Biochemist: Which surface does this nanobody cover on its target, the STAS domain-containing protein from Paraconexibacter antarcticus? Both chains are numbered sequentially, without an antibody scheme.

Target: MRPGEFRTDLEKFDARTHVLRCFGELDITSMLMCRQAVMQVTAPCLVLDLRELSFLDSSGIAVLLIAQRRHRGGRLATCVSPGGRVARILALAGLEPALGVSPSIAGALAALSPADGTPHPADLDLPPA

Starting nanobody: QVQLQESGGGLVQAGGSLRLSCAASGSISSNDMMGWYRQAPGKEREFVAGIFSDGYPFYADSVKGRFTISRDNAKNTVYLQMNSLKPEDTAVYYCAVLRLRRFFRRDPPGESYVYWGQGTQVTVSS

Co-folded model of the target and the binder:
């Protein structure tokens, strides 16, 4: 696998929570793969681990917002490297509350609201290019 | 260099509606977010709504369902339709452009990551 190539890793942390790790560049060329990974999450709660993401643009943010809509109500948390560029862009865009931004996986897991069932189905539309 | 001009603010009674407009001049890329922020007296500036160049909107929880953001890329203009206004919506509303690609790529010197408008006052009386 080439360095910088976008990839994901889905961990089924427990029956109610999955962790989706994203690596590389999340942009127009990789957004479909990321969206597909989000759609495969069957747990009500999701942690997005973006600590290894090297690039994020508006196409990528649209996918993060799809994940937020599927896991609303405190059921989404997002882990970013403190002081990193992804953390800065999410703060400036005003997305920290909606994405439940945390500097660690442990903090992200602790911040999730309890939930059962499946993700919200209304967030299946792919953002336009 | 981007310059932003807001319009549409004013005084309205609770339950009323206003429509804000923000026209941007200068170079705006397909990776820029345009949005609205607001600042009430004695409070910090807070995010209200944003829209990406692909038209995907995002809202603060306090305004979701009441406010609608839209974007006309041909005119480099963003709109905020504000319905069911409440006194707590009283603030100066600022238009902003956030240049997302600059966080990951080098751009020419002298370019800013965020451009702000001068603001437009919205006052909601009870």
């Amino acid at each position: 696998m080439r360095p910088g190539e976008f990839r994901t890793d889905l961990e089924k942390f427990d029956a109610r929570t999955h962790v989706l790790r994203c690596f590389g560049e999340l942009d127009i060329t990789s957004m479909l793969m990321c969206r597909q990974a989000v759609m495969q999450v069957t747990a009500p709660c999701l942690v997005l681990d973006l600590r290894e993401l090297s690039f994020l643009d508006s196409s990528g943010i649209a996918v993060l917002l799809i994940a937020q809509r599927r896991h609303r109500g405190g059921r989404l948390a997002t882990c970013v490297s403190p002081g990193g560029r992804v953390a800065r862009i999410l703060a400036l865009a005003g997305l920290e509350p909606a994405l439940g931004v945390s500097p660690s996986i442990a903090g992200a897991l602790a911040a999730l609201s309890p939930a059962d069932g499946t993700p919200h189905p209304a967030d299946l539309d792919l953002p336009p290019a | 260099q981007v310059q932003l001009q807001e319009s549409g603010g004013g005084l309205v009674q609770a339950g009323g509606s206003l429509r804000l407009s923000c026209a941007a001049s200068g170079s705006i890329s397909s990776n820029d977010m345009m949005g609205w922020y607001r600042q009430a007296p004695g409070k910090e500036r807070e995010f209200v709504a944003g829209i990406f160049s692909d038209g995907y909107p995002f809202y603060a929880d306090s305004v979701k369902g009441r406010f609608t953001i839209s974007r006309d890329n041909a005119k480099n203009t963003v709109y905020l339709q504000m319905n069911s206004l409440k006194p707590e919506d009283t603030a100066v509303y600022y238009c902003a452009v956030l240049r997302l690609r600059r966080f990951f790529r080098r751009d020419p010197p002298g370019e800013s990551y965020v451009y702000w408008g001068q603001g437009t006052q919205v006052t909601v009386s009870s």

Structural biologist: It covers a largely hydrophobic helical face, including target I61, L65, I89 and L92, and the loop around target F55. All structures and binding outcomes here come from prediction, not measurement.

Biochemist: What do the nanobody substitutions Y56F, R101L and D107N do?

Structural biologist: The variant ranks about level with the start, which remains the current lead. Y56 originally rests on target A62 and I66, while the other two contribute little contact. The new pose is too uncertain to interpret.

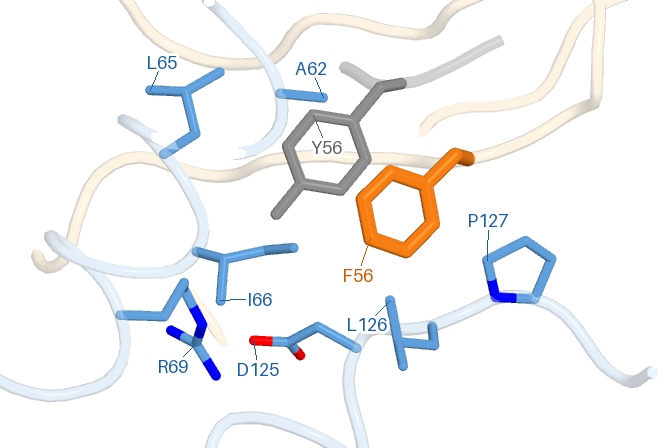
Y56F near target A62, L65 and I66, with the old side chain gray, the new orange and target residues blue. The close-ups each come from a single predicted structure, whose polar contacts are dashed; the discussion ignores those that don't recur across predictions.

Biochemist: And F52L, L98W and F104V?

Structural biologist: They rank lower. The original residues meet target I61, A93 and F55, respectively. Resizing them may spoil the fit, but no reliable pose shows how.

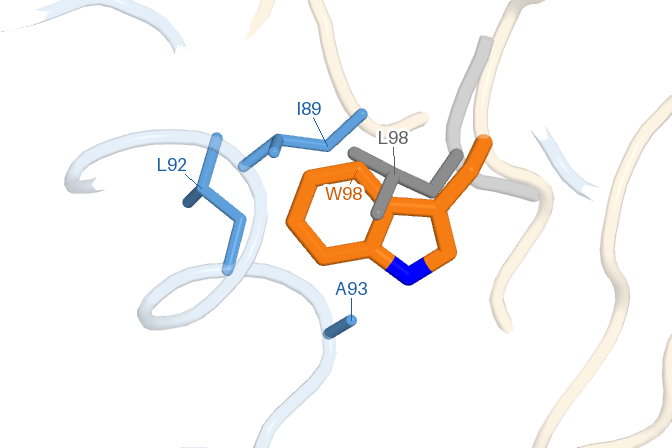
L98W overlaid on the earlier pose, beside target I89, L92 and A93.

Biochemist: What about M33L, Y56M and L98R?

Structural biologist: The calculation disfavors them. Arginine brings charge where L98 meets target A93, a plausible cost, though the placement is again uncertain.

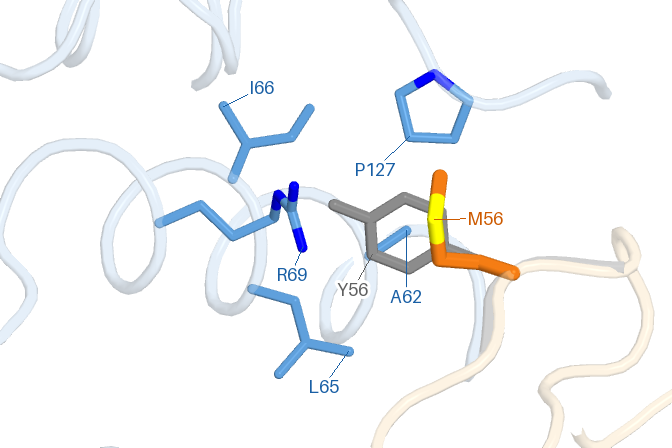
Y56M overlaid on the earlier pose, near target A62, L65 and I66.

Biochemist: How do D54G in CDR2 and F103P in CDR3 fare?

Structural biologist: They are predicted to boost binding and give us a new lead. Position 54 still only grazes target P127. F103 lies against target I89 and L92 and hydrogen-bonds to R85 through its backbone; proline instead touches F55 and R85. Either substitution could help by changing loop shape.

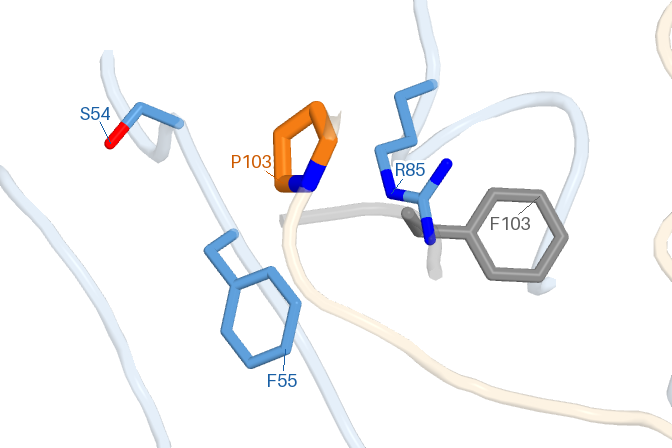
F103P near target S54, F55 and R85, with the old binder overlaid on the new pose.

Biochemist: On that background, what about Y56F, R101L and G110A?

Structural biologist: This variant ranks higher and becomes the current lead. Without the hydroxyl, ring 56 keeps target A62 and trades L124 for L65, I66 and P127, all nonpolar. The A110 backbone gains a hydrogen bond to target R85, while position 101 stays peripheral. The credit can't be divided.

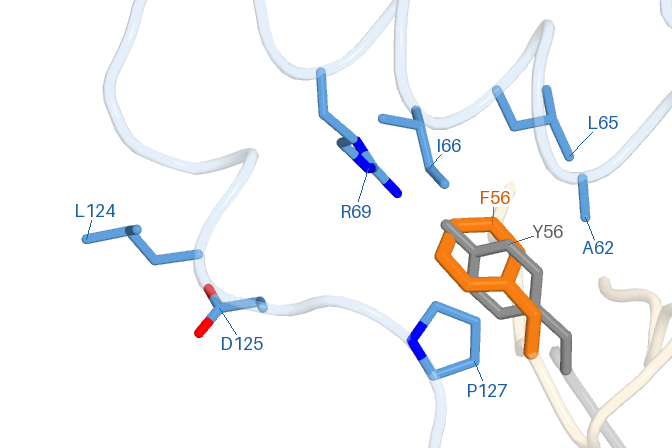
Y56F among target A62, L65, I66 and P127.

Biochemist: Next, N31I and F58Y?

Structural biologist: Expect a weaker binder. Position 31 loses target D57, a poor partner for isoleucine. Tyrosine 58 keeps target L95 and A98 but gives up L65, Q68 and R69.

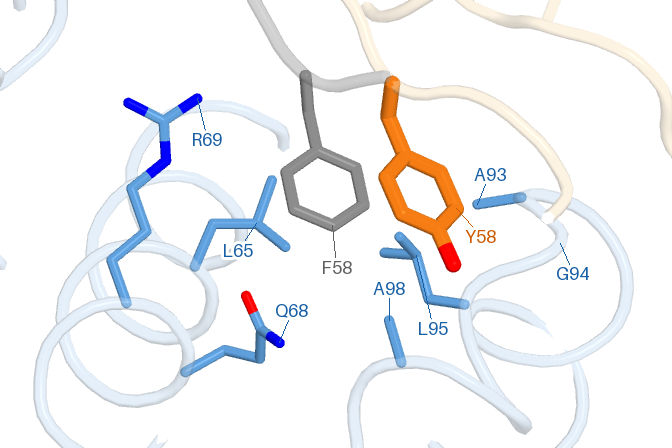
F58Y near target L65, L95 and A98.

Biochemist: What happens with D32R, F56W and L98R?

Structural biologist: They rank far lower, with no dependable pose. Tryptophan may crowd the site F56 occupies, and arginine may be ill suited to target L92 and A93, which L98 covers.

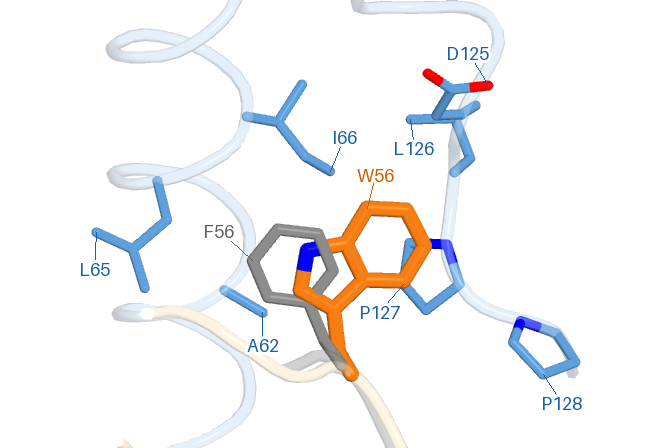
F56W overlaid on the earlier pose, near target A62, L65 and P127.

Biochemist: And M33F in CDR1 with G54N?

Structural biologist: The pair is predicted to destabilize the complex. F33 makes little contact, while N54 presses on target P128, which glycine only brushes. The nanobody shifts, and its F52 leaves target L65 and L95 for S58 and A62.

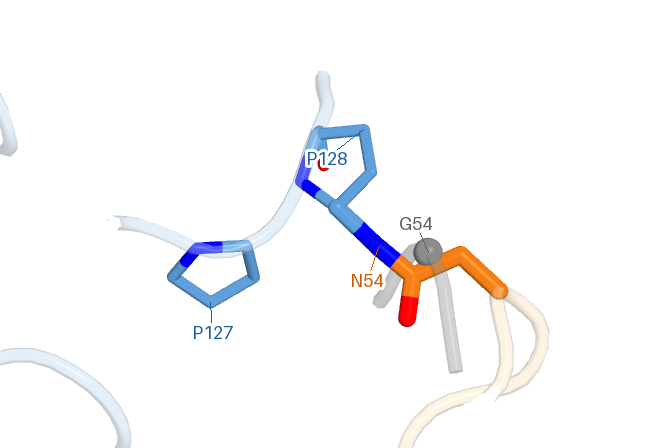
G54N beside target P127 and P128, with the old binder overlaid on the new pose.

Biochemist: What does G54D do alone?

Structural biologist: Restoring aspartate is predicted to diminish binding sharply. It hardly touches the target, yet the pose moves, F52 loses target L65 and L95, and S53 loses its backbone hydrogen bond to target S58. I infer that glycine permits a backbone shape or close approach that side chains hinder.

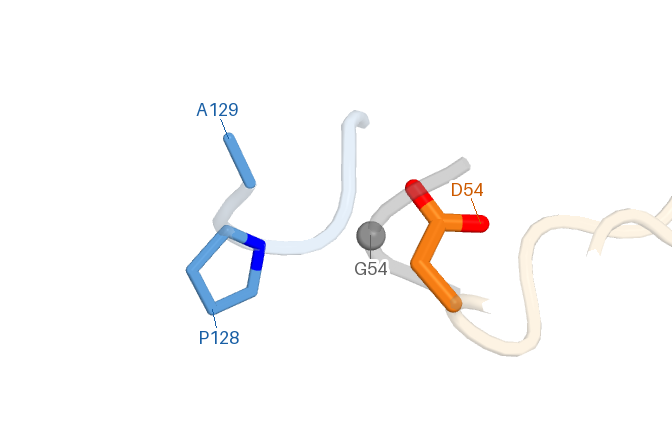
G54D near target P128 and A129.

Biochemist: How about G54I, F56M and R102Y?

Structural biologist: They are disfavored by the calculation. I54 leans on target P127, M56 lacks the ring's contact with I66, and the pose shifts. R102 forms salt bridges with target E25 and D27, which neutral tyrosine cannot replace.

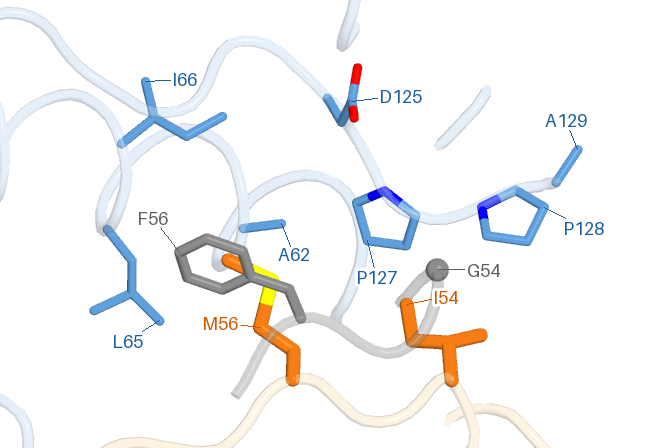
F56M and G54I near target A62, L65 and P127.

Biochemist: And S112P, in CDR3?

Structural biologist: It is predicted to stabilize the complex and is carried forward. Serine only skims target I89 and L92, whereas proline nestles against both and R88. Nanobody P109 also gains target F55 and R85. The ring probably adds nonpolar contact while steadying the loop.

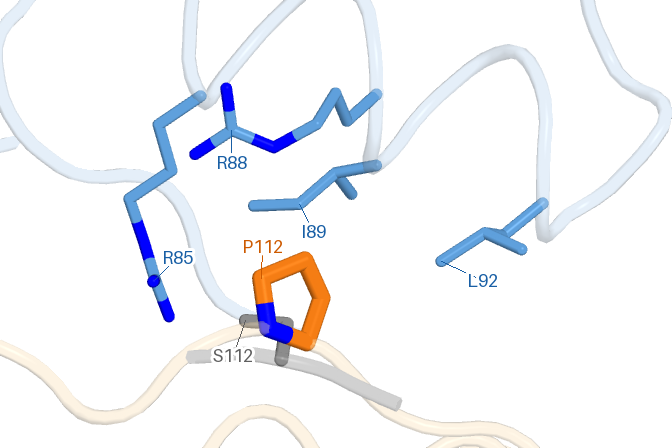
S112P against target R88, I89 and L92.

Biochemist: What of S53R, F58Y and V114Q?

Structural biologist: Together they rank lower. R53 reaches target I28 and P128 but loses serine's hydrogen bond to S59. Y58 drops target Q68, and Q114 swaps packing for a hydrogen bond to the L92 backbone. With gains and losses mixed, the cause is unclear.

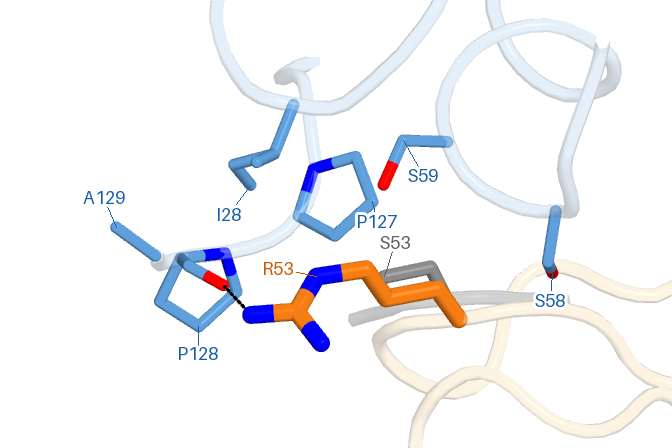
S53R near target I28, S58, S59 and P128.

Biochemist: Suppose F58Y comes with F52L and R99M?

Structural biologist: That variant is favored by the calculation and takes the lead. L52 keeps target I61 and L65, exchanging L95 for A62. The Y58 hydroxyl now hydrogen-bonds to the target A93 backbone, while framework Y37 switches from that backbone to L92's. Position 99 makes no lasting contact. Perhaps the smaller leucine lets tyrosine settle, which would explain its different showing beside F52.

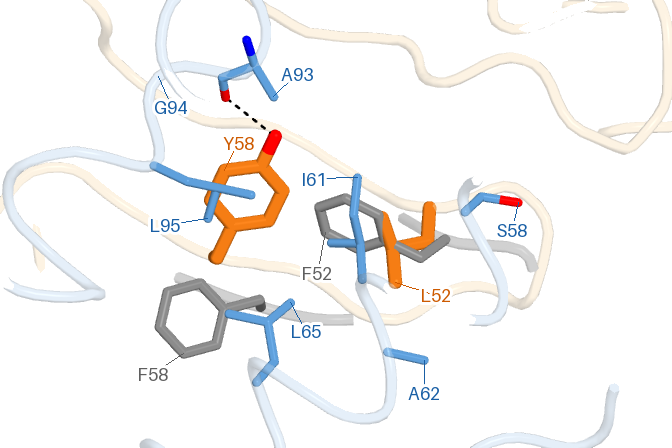
F58Y and F52L near target I61, L65, A93 and L95.

Biochemist: Then L52P, G54Y and P112A?

Structural biologist: They are expected to give a weaker binder. P52 retains only target L65, Y54 meets A129, and A112 loses the proline's contacts with R88, I89 and L92. Both loops give up hydrophobic packing, a likely cost.

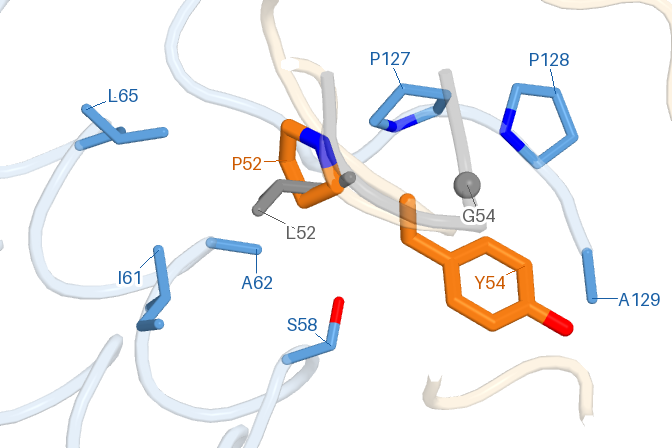
G54Y and L52P near target I61, L65 and A129.

Biochemist: How do M33I, Y113K and V114Q compare?

Structural biologist: They rank higher and form the new lead. Q114 hydrogen-bonds to the target L92 backbone, this time keeping valine's contact with that residue. I33 touches target I61 and A93 more lightly than methionine, and position 113 stays clear of the target. Q114 is a plausible contributor, but isn't isolated.

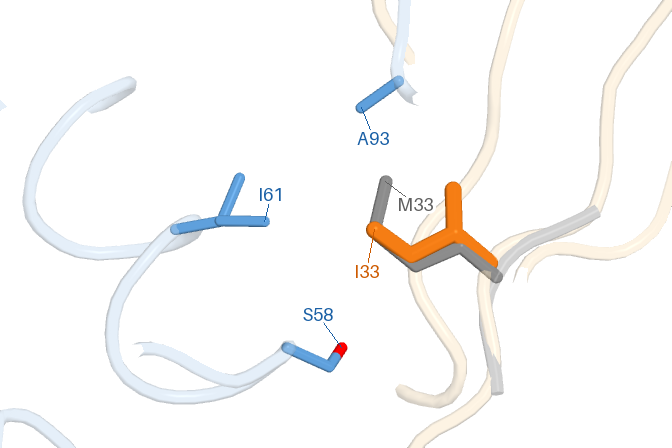
M33I near target S58, I61 and A93.

Biochemist: What about D32N, Y58H and L100Y?

Structural biologist: They are predicted to diminish binding. N32 stays marginal, and H58 preserves tyrosine's contacts. Y100 gains a backbone hydrogen bond to target R85 but abandons D57 and I89, and nanobody P109 loses F55 and R85. The larger ring may unsettle CDR3.

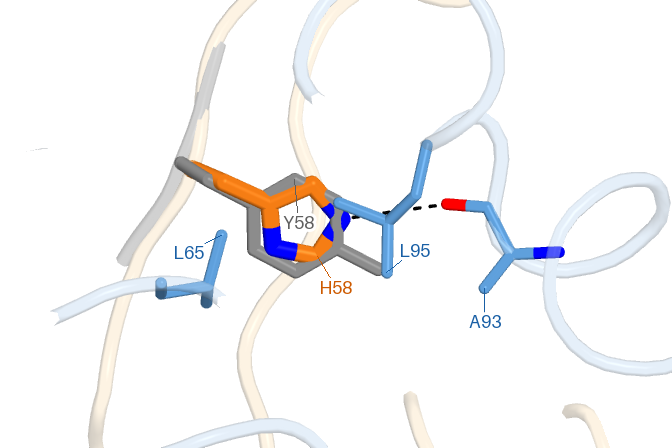
Y58H beside target L65, A93 and L95.

Biochemist: And S30R, N31L and R106S?

Structural biologist: The ranking is essentially unchanged, so the current lead stays. Positions 30 and 106 have no stable target contact either way, and losing N31's contact with target D57 appears tolerable here.

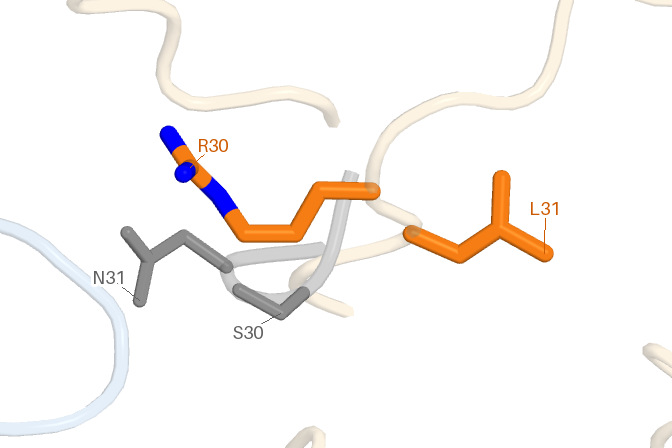
N31L and S30R, with the old binder overlaid on the new pose and no target residue close enough to draw.

Biochemist: Which design comes out best overall?

Structural biologist: The one carrying M33I, F52L, D54G, Y56F, F58Y, R99M, R101L, F103P, G110A, S112P, Y113K and V114Q. It ranks far higher than the start, with a confidently predicted interface.

Final nanobody: QVQLQESGGGLVQAGGSLRLSCAASGSISSNDIMGWYRQAPGKEREFVAGILSGGFPYYADSVKGRFTISRDNAKNTVYLQMNSLKPEDTAVYYCAVLMLLRPFRRDPPAEPKQYWGQGTQVTVSS

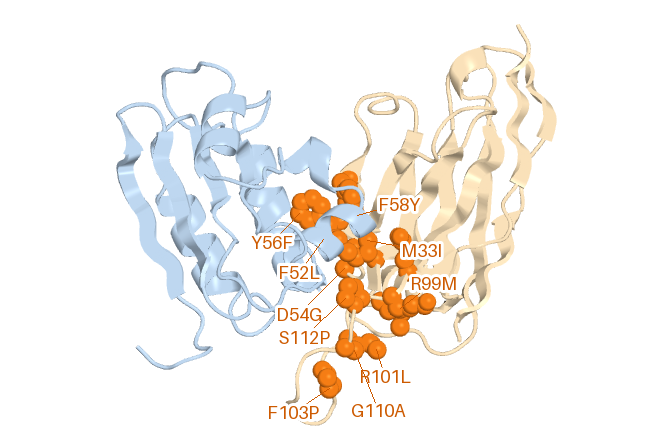
The final complex, with the target pale blue, the binder pale orange and side chains that differ from the start as orange spheres.

Biochemist: So what does this target want from a binder?

Structural biologist: The predictions favor moderately sized hydrophobic side chains over its helices: nanobody L52, F56 and Y58 around target L65, and L98, L100 and P112 over target I89, L92 and A93. Polar groups on nanobody Y37, Y58 and Q114 bond to the target backbone at L92 and A93. At the rim, nanobody R102 pairs with target E25, and E111 with target R88.

Glycine at 54, whose backbone ends up bonded to target P128, and proline at 112 have the clearest support, since each is compared in a single substitution. The predictions argue against side chains at 54, especially aspartate. More tentatively, because these come in combinations, they disfavor arginine or tryptophan at 98, tryptophan at 56, tyrosine at 100 and losing the charge at 102.